The target is the molybdopterin synthase sulfur carrier subunit from Halieaceae.

Target sequence: MIKVLFFGQVRELLGCDEKRIPFDSASADLDGLQAVLCADGGDAWREVLQQENMIRAVNQEVASGNPPLTDGDEVAFFPPVTGG

Starting nanobody, numbered sequentially along the chain: QVQLVESGGGLVQPGGSLRLSCAASGFTFSDAEMTWVRQAPGKGPEWIAVIFDNGTRIRTDSTKGRFTISRDNAKNTLYLQMTSLKPEDTALYYCAKGAESPYYDLAEYRGPGTQVTVSS

Folding the sequences together gives this model.
Amino acid sequence: MIKVLFFGQVRELLGCDEKRIPFDSASADLDGLQAVLCADGGDAWREVLQQENMIRAVNQEVASGNPPLTDGDEVAFFPPVTGG
Amino acid sequence: QVQLVESGGGLVQPGGSLRLSCAASGFTFSDAEMTWVRQAPGKGPEWIAVIFDNGTRIRTDSTKGRFTISRDNAKNTLYLQMTSLKPEDTALYYCAKGAESPYYDLAEYRGPGTQVTVSS
């Protein structure tokens, strides 16, 4: 299982602070995990999670690019802290 | 009204350490998500780290784990512990209320900053 956390406005807009996703070939990297979340949540989740300035973190560190995931990883989504 | 005042900056040699403080008032500090941001001369703002109300911390990978955010809710104070400082860390460091601050025009949610200069 991959533990997914949502913070700030993302948590509020989705109405969800935590979700658990099976670790498999569909969720084996960060982009794949995000696609699973969007497929499960539909248009409302796509609108929120696909924002250009969304911050993605793996195991408490901001991710660059599309890192691979492992079973038991913790992933977080939250918006940028400051505008501009 | 939200009030944030940073301190602890100064001139430091490469390899040195500093601890920045951010004294907060005008809101319930323990309920807030708090952030450190820096701005180097001629550059845009760079997000450093956030600490959420549940104590979860997330940091940028660009500082290579040298900076640690923390908070003391009893003192309404946010901290940034910086180690192994490098000349490229030279910047104005400021704290901000919120993990999801939407735009620069909400500057009332950040402090004026404390200057860190790393030079021999």

All structures and effects on binding here are computed with a prediction model, not measured.

## Step 1: Thr35

What does T35Y do in the binder's CDR1? It makes a far better predicted binder, which becomes the working design. Thr35 has no lasting contact with the target, whereas the longer, aromatic Tyr35 reaches target Val81. The pose also shifts: binder Asn54 meets target Phe7, binder Leu106 meets Val81, and binder Glu33 loses its salt bridge to target Arg11. Covering the hydrophobic valine probably supplies part of the gain.

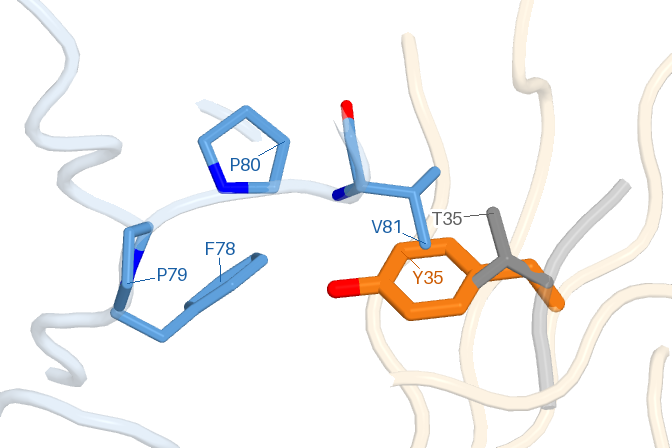
T35Y, with the old side chain gray, the new one orange, and target Phe78, Pro79, Pro80 and Val81 blue. The close-ups each come from a single predicted structure, whose polar contacts are dashed; the discussion ignores those that don't recur across predictions.

## Step 2: Tyr104

How does Y104L fare in CDR3? Predicted binding is about the same, and the working design keeps Tyr104. The tyrosine rests against target Val81, while leucine only grazes target Thr82, suggesting that the ring adds little in this pose.

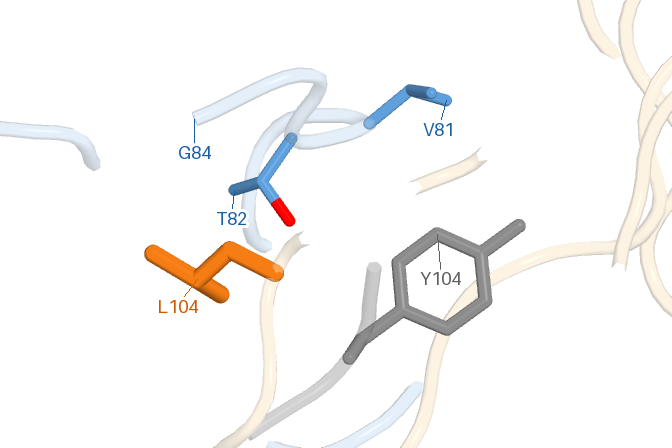
Y104L beside target Val81, Thr82 and Gly84.

## Step 3: Ile58

What follows from I58N in CDR2? The variant is predicted to bind far worse. Ile58 sits against target Ala57, Gln60 and Phe78. A polar amide probably suits this largely hydrophobic patch poorly, but the variant cannot be placed reliably, so its contacts are unknown.

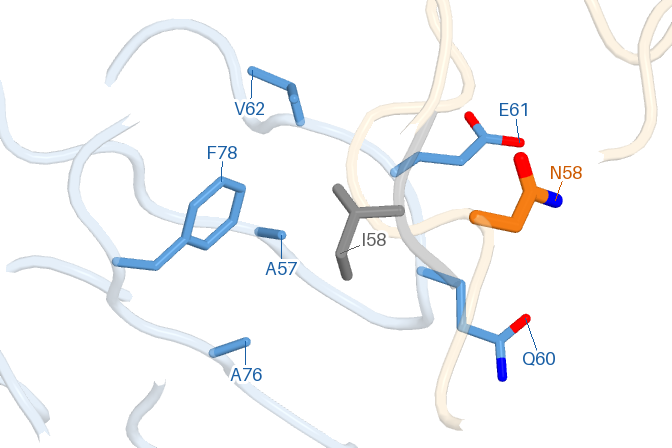
I58N laid onto the earlier pose, near target Ala57, Gln60 and Phe78.

## Step 4: Ile58

And a charged side chain there, with I58R? This swap is expected to hurt greatly, so Ile58 stays. Again the model finds no trustworthy pose. Arginine may be too long, and too costly to bury, where isoleucine meets target Ala57 and Phe78.

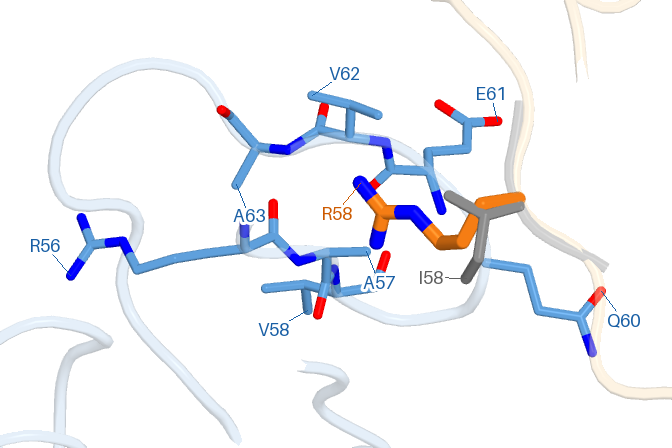
I58R laid onto the earlier pose, near target Ala57, Gln60, Glu61 and Val62.

## Step 5: Tyr104

What if Y104G removes this CDR3 side chain? The result is a poorer predicted binder and is dropped. Tyrosine's contact with target Val81 disappears, and glycine makes no stable replacement. Since leucine is tolerated, the loop may need some bulk here, or glycine may leave it too flexible.

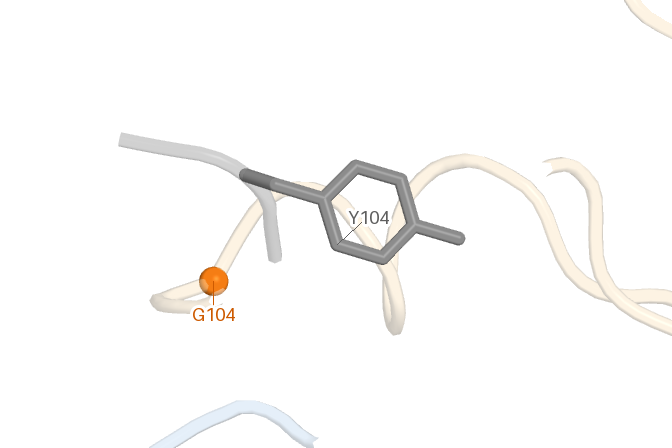
Y104G, with the old binder laid onto the new pose and no target residue close enough to draw.

## Step 6: Ile58

How does CDR2 take to I58P? It is far inferior by the score. Proline still touches target Ala57, Gln60 and Phe78, binder Thr56 now meets Gln60, and binder Glu33 regains its salt bridge to target Arg11. The contacts do not explain the loss, though proline's rigid ring might strain the neighboring backbone.

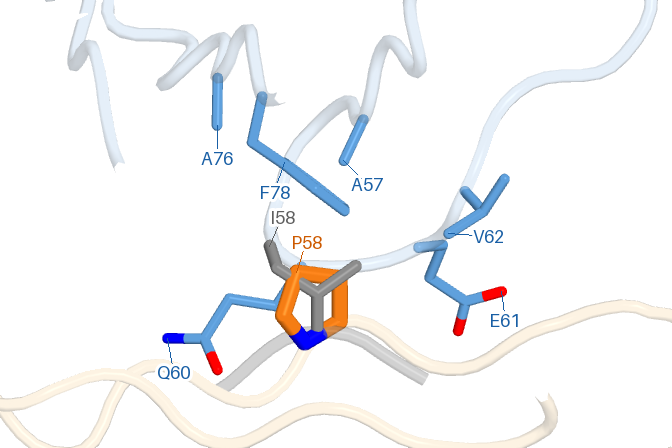
I58P among target Ala57, Gln60, Val62 and Phe78.

## Step 7: Phe52

What comes of enlarging a CDR2 ring with F52W? The swap is expected to hurt and is not kept. Tryptophan lies against target Phe7 and Phe78 as phenylalanine does, but binder Asn54 loses touch with Phe7. The bulkier ring may displace its neighbor.

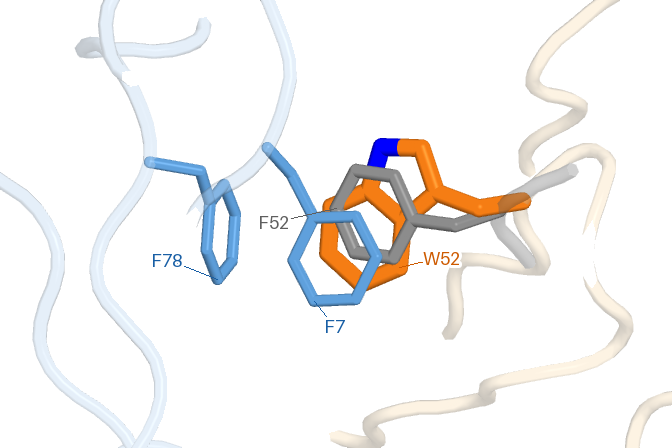
F52W next to target Phe7 and Phe78.

## Step 8: Thr56

Where does T56G, also in CDR2, lead? The design is predicted to bind worse, so Thr56 remains. Threonine leans on target Phe7, which glycine hardly reaches. Binder Asn54 also leaves Phe7, and binder Arg59 loses a salt bridge to target Glu61, suggesting that threonine helps hold the loop in place.

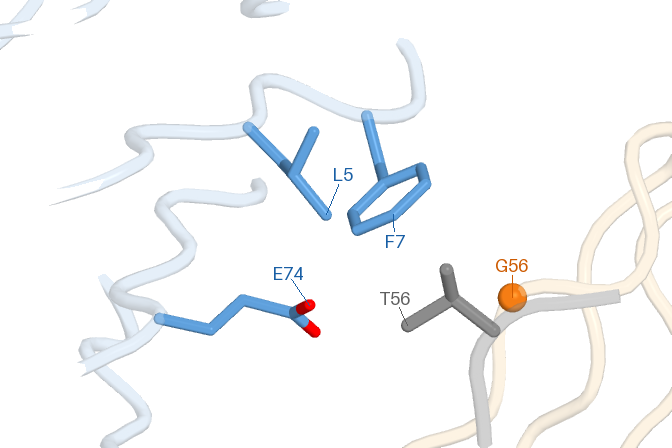
T56G near target Leu5, Phe7 and Glu74.

## Step 9: Phe52

What happens when F52M trades the ring for a flexible chain? This is a poorer predicted binder. Methionine keeps the same partners, target Phe7 and Phe78, so contacts alone give no reason. A flat ring may fit these aromatic residues more snugly.

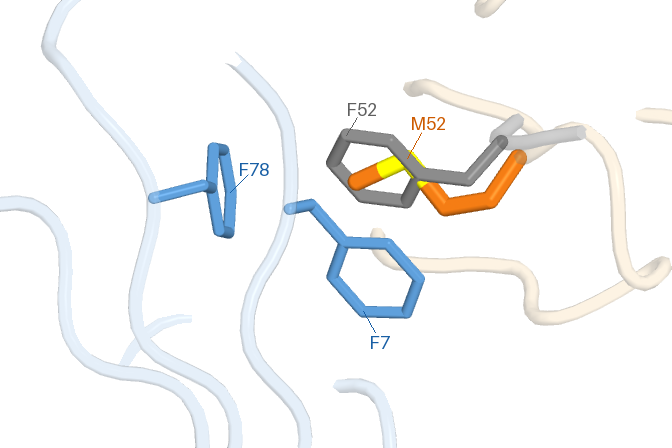
F52M beside target Phe7 and Phe78.

## Step 10: Ile58

Does I58L, which only moves a side-chain branch, change anything? Yes, it is predicted to bind far worse, and Ile58 stays. Both isomers contact target Ala57, Gln60 and Phe78, leaving the drop unexplained. Taken with the other swaps here, it suggests that isoleucine's exact shape matters beyond its hydrophobicity.

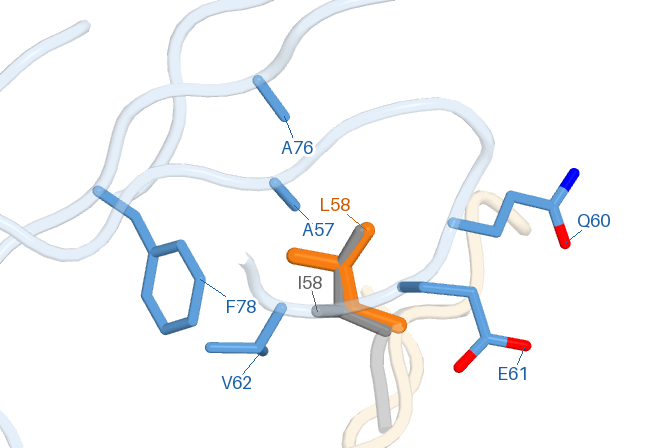
I58L among target Ala57, Gln60, Ala76 and Phe78.

## Step 11: Phe52

How does F52L compare? It is far inferior to the working design by the score. No dependable pose emerges to compare with phenylalanine's seat on target Phe7 and Phe78. Leucine lacks both the ring and methionine's reach, which may be why it fares worst of the three replacements.

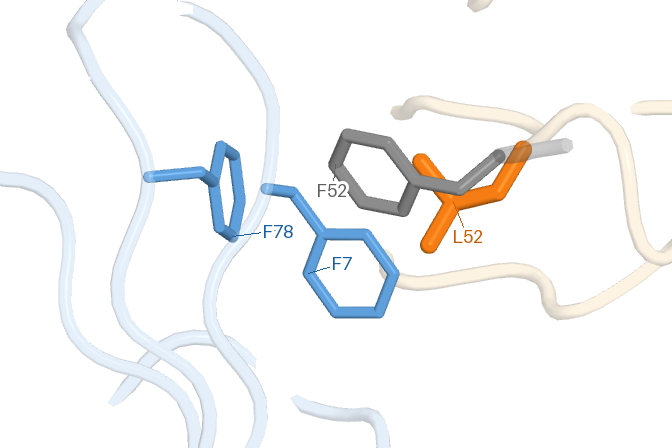
F52L with target Phe7 and Phe78.

## Step 12: Asn54

What is the effect of making CDR2 more hydrophobic with N54L? It is expected to hurt, so Asn54 is retained. Asparagine lies against target Phe7, but leucine finds no consistent partner. Asparagine readily adopts tight-turn geometry, which may matter more here than hydrophobicity.

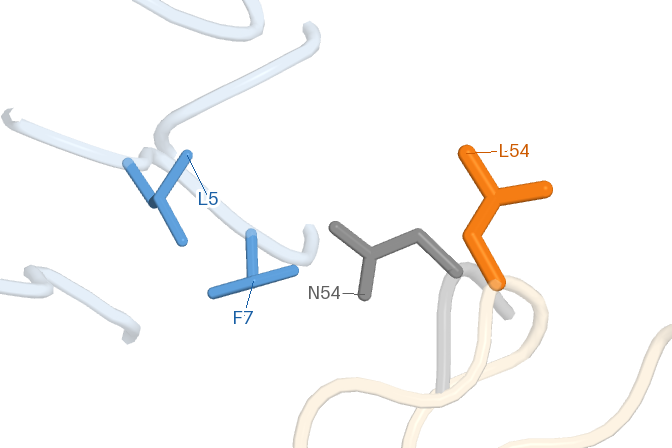
N54L near target Leu5 and Phe7.

## Step 13: Glu33

What about removing a CDR1 charge with E33I? The variant is a poorer predicted binder and is set aside. In the working design, Glu33 hydrogen-bonds to the backbone of target Gly8. Isoleucine's side chain cannot make that bond and only brushes Gly8, a likely source of the loss.

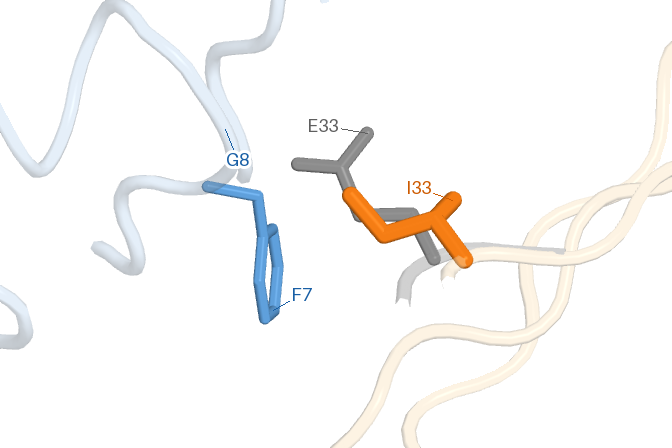
E33I beside target Phe7 and Gly8.

## Step 14: Gly98

What does adding a CDR3 side chain with G98L do? It is predicted to bind better and joins T35Y in the working design. Gly98 has no regular target contact, and Leu98 merely skims target Val81. Elsewhere, binder Pro45 and Trp47 gain contact with target Gly84, and binder Tyr104 gains a hydrogen bond to the backbone of target Gln9. The benefit is probably indirect, with leucine settling CDR3 into a more suitable shape.

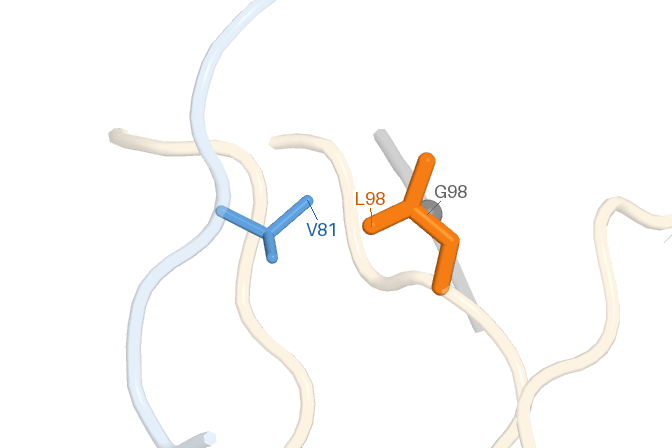
G98L next to target Val81.

## Step 15: Tyr104

With Leu98 in place, how does Y104T fare? It is predicted to bind far worse. Tyr104 now nestles against target Gly8, Gln9, Pro79 and Val81, hydrogen-bonds to the Gln9 backbone, and uses its own backbone to bond with target Thr82. Threonine sustains none of this, probably because it is too short.

Binder Pro45 and Trp47 also release target Gly84, and binder Asp105 loses its hydrogen bond to Thr82. New contacts from binder Glu33 to target Gly8 and Arg11, and from binder Val50 to target Phe78, do not compensate.

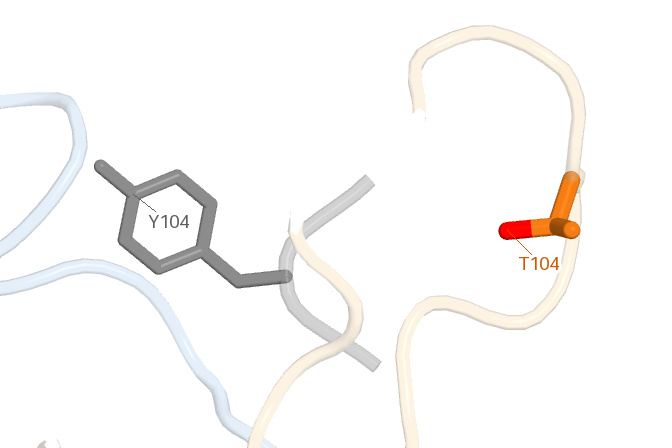
Y104T, with the old binder laid onto the new pose and no target residue near enough to show.

## Step 16: Tyr104

And an acidic residue there, with Y104D? This is a far poorer predicted binder. Aspartate keeps no steady hold on the target, and a small charged group seems ill suited to tyrosine's place against target Pro79 and Val81. Binder Glu33 and Val50 gain the same contacts as with threonine, but binder Pro45, Trp47 and Asp105 lose contacts along the target's tail, Thr82 to Gly84.

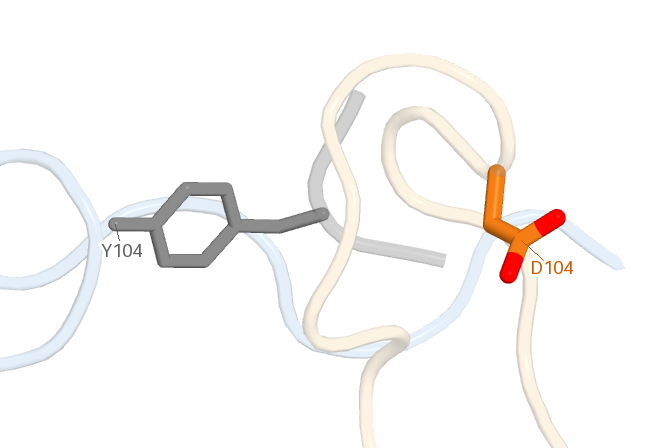
Y104D, with the old binder overlaid on the new pose and no target residue within drawing range.

## Step 17: Tyr104

What does a long, nonpolar side chain do in Y104M? It is expected to hurt greatly, and Tyr104 stays. Methionine maintains none of tyrosine's contacts. Binder Glu33 bonds to target Gly8 and binder Val50 meets target Phe78, but binder Pro45 and Trp47 lose contacts with the target's terminal glycines. Hydrophobicity alone apparently cannot replace the ring and its hydroxyl.

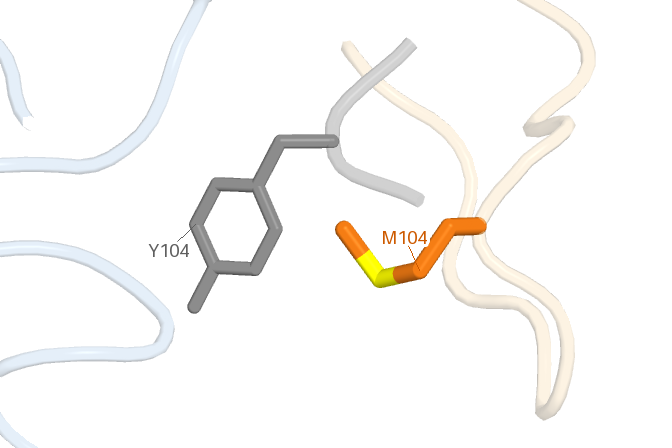
Y104M, with the old binder placed on the new pose and no target residue close enough to appear.

## The final design

The best design is T35Y+G98L, a far better predicted binder than the start.

Final sequence: QVQLVESGGGLVQPGGSLRLSCAASGFTFSDAEMYWVRQAPGKGPEWIAVIFDNGTRIRTDSTKGRFTISRDNAKNTLYLQMTSLKPEDTALYYCAKLAESPYYDLAEYRGPGTQVTVSS

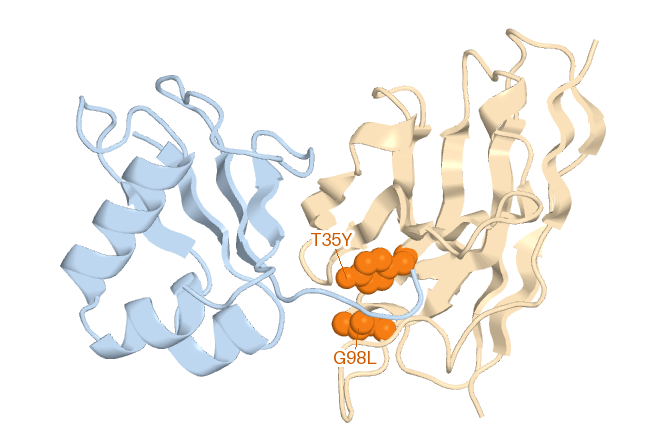
The whole final complex, with the target pale blue, the binder pale orange, and the T35Y+G98L side chains as orange spheres.

## What this target wants

The predictions favor closely fitted hydrophobic side chains around target Phe7 and Phe78. Binder Phe52 spans both, while Ile58 covers Phe78 together with target Ala57 and Gln60. Every replacement tried at either position is predicted to bind worse, even conservative ones.

They also favor keeping binder Asn54 and Thr56 against target Phe7, and glutamate over isoleucine at binder position 33. Binder Trp47 contacts target Val62, Phe78, Val81 and Gly84. Binder Arg59 pairs its backbone with target Gln60 and Val62 and forms a salt bridge to target Glu61. Neither Trp47 nor Arg59 is tested by a swap.

Around target Val81 and the tail beyond it, the predictions favor binder Tyr35 for reach, Leu98 probably for loop shape, and Tyr104 for packing and hydrogen bonding, alongside Asp105 and Leu106. They argue against glycine at binder positions 56 and 104, and against threonine, aspartate or methionine at 104 once Leu98 is present. Tyr104 looks replaceable by leucine before G98L but is central to the modelled interface afterward, so a position's tolerance is worth rechecking whenever its loop changes.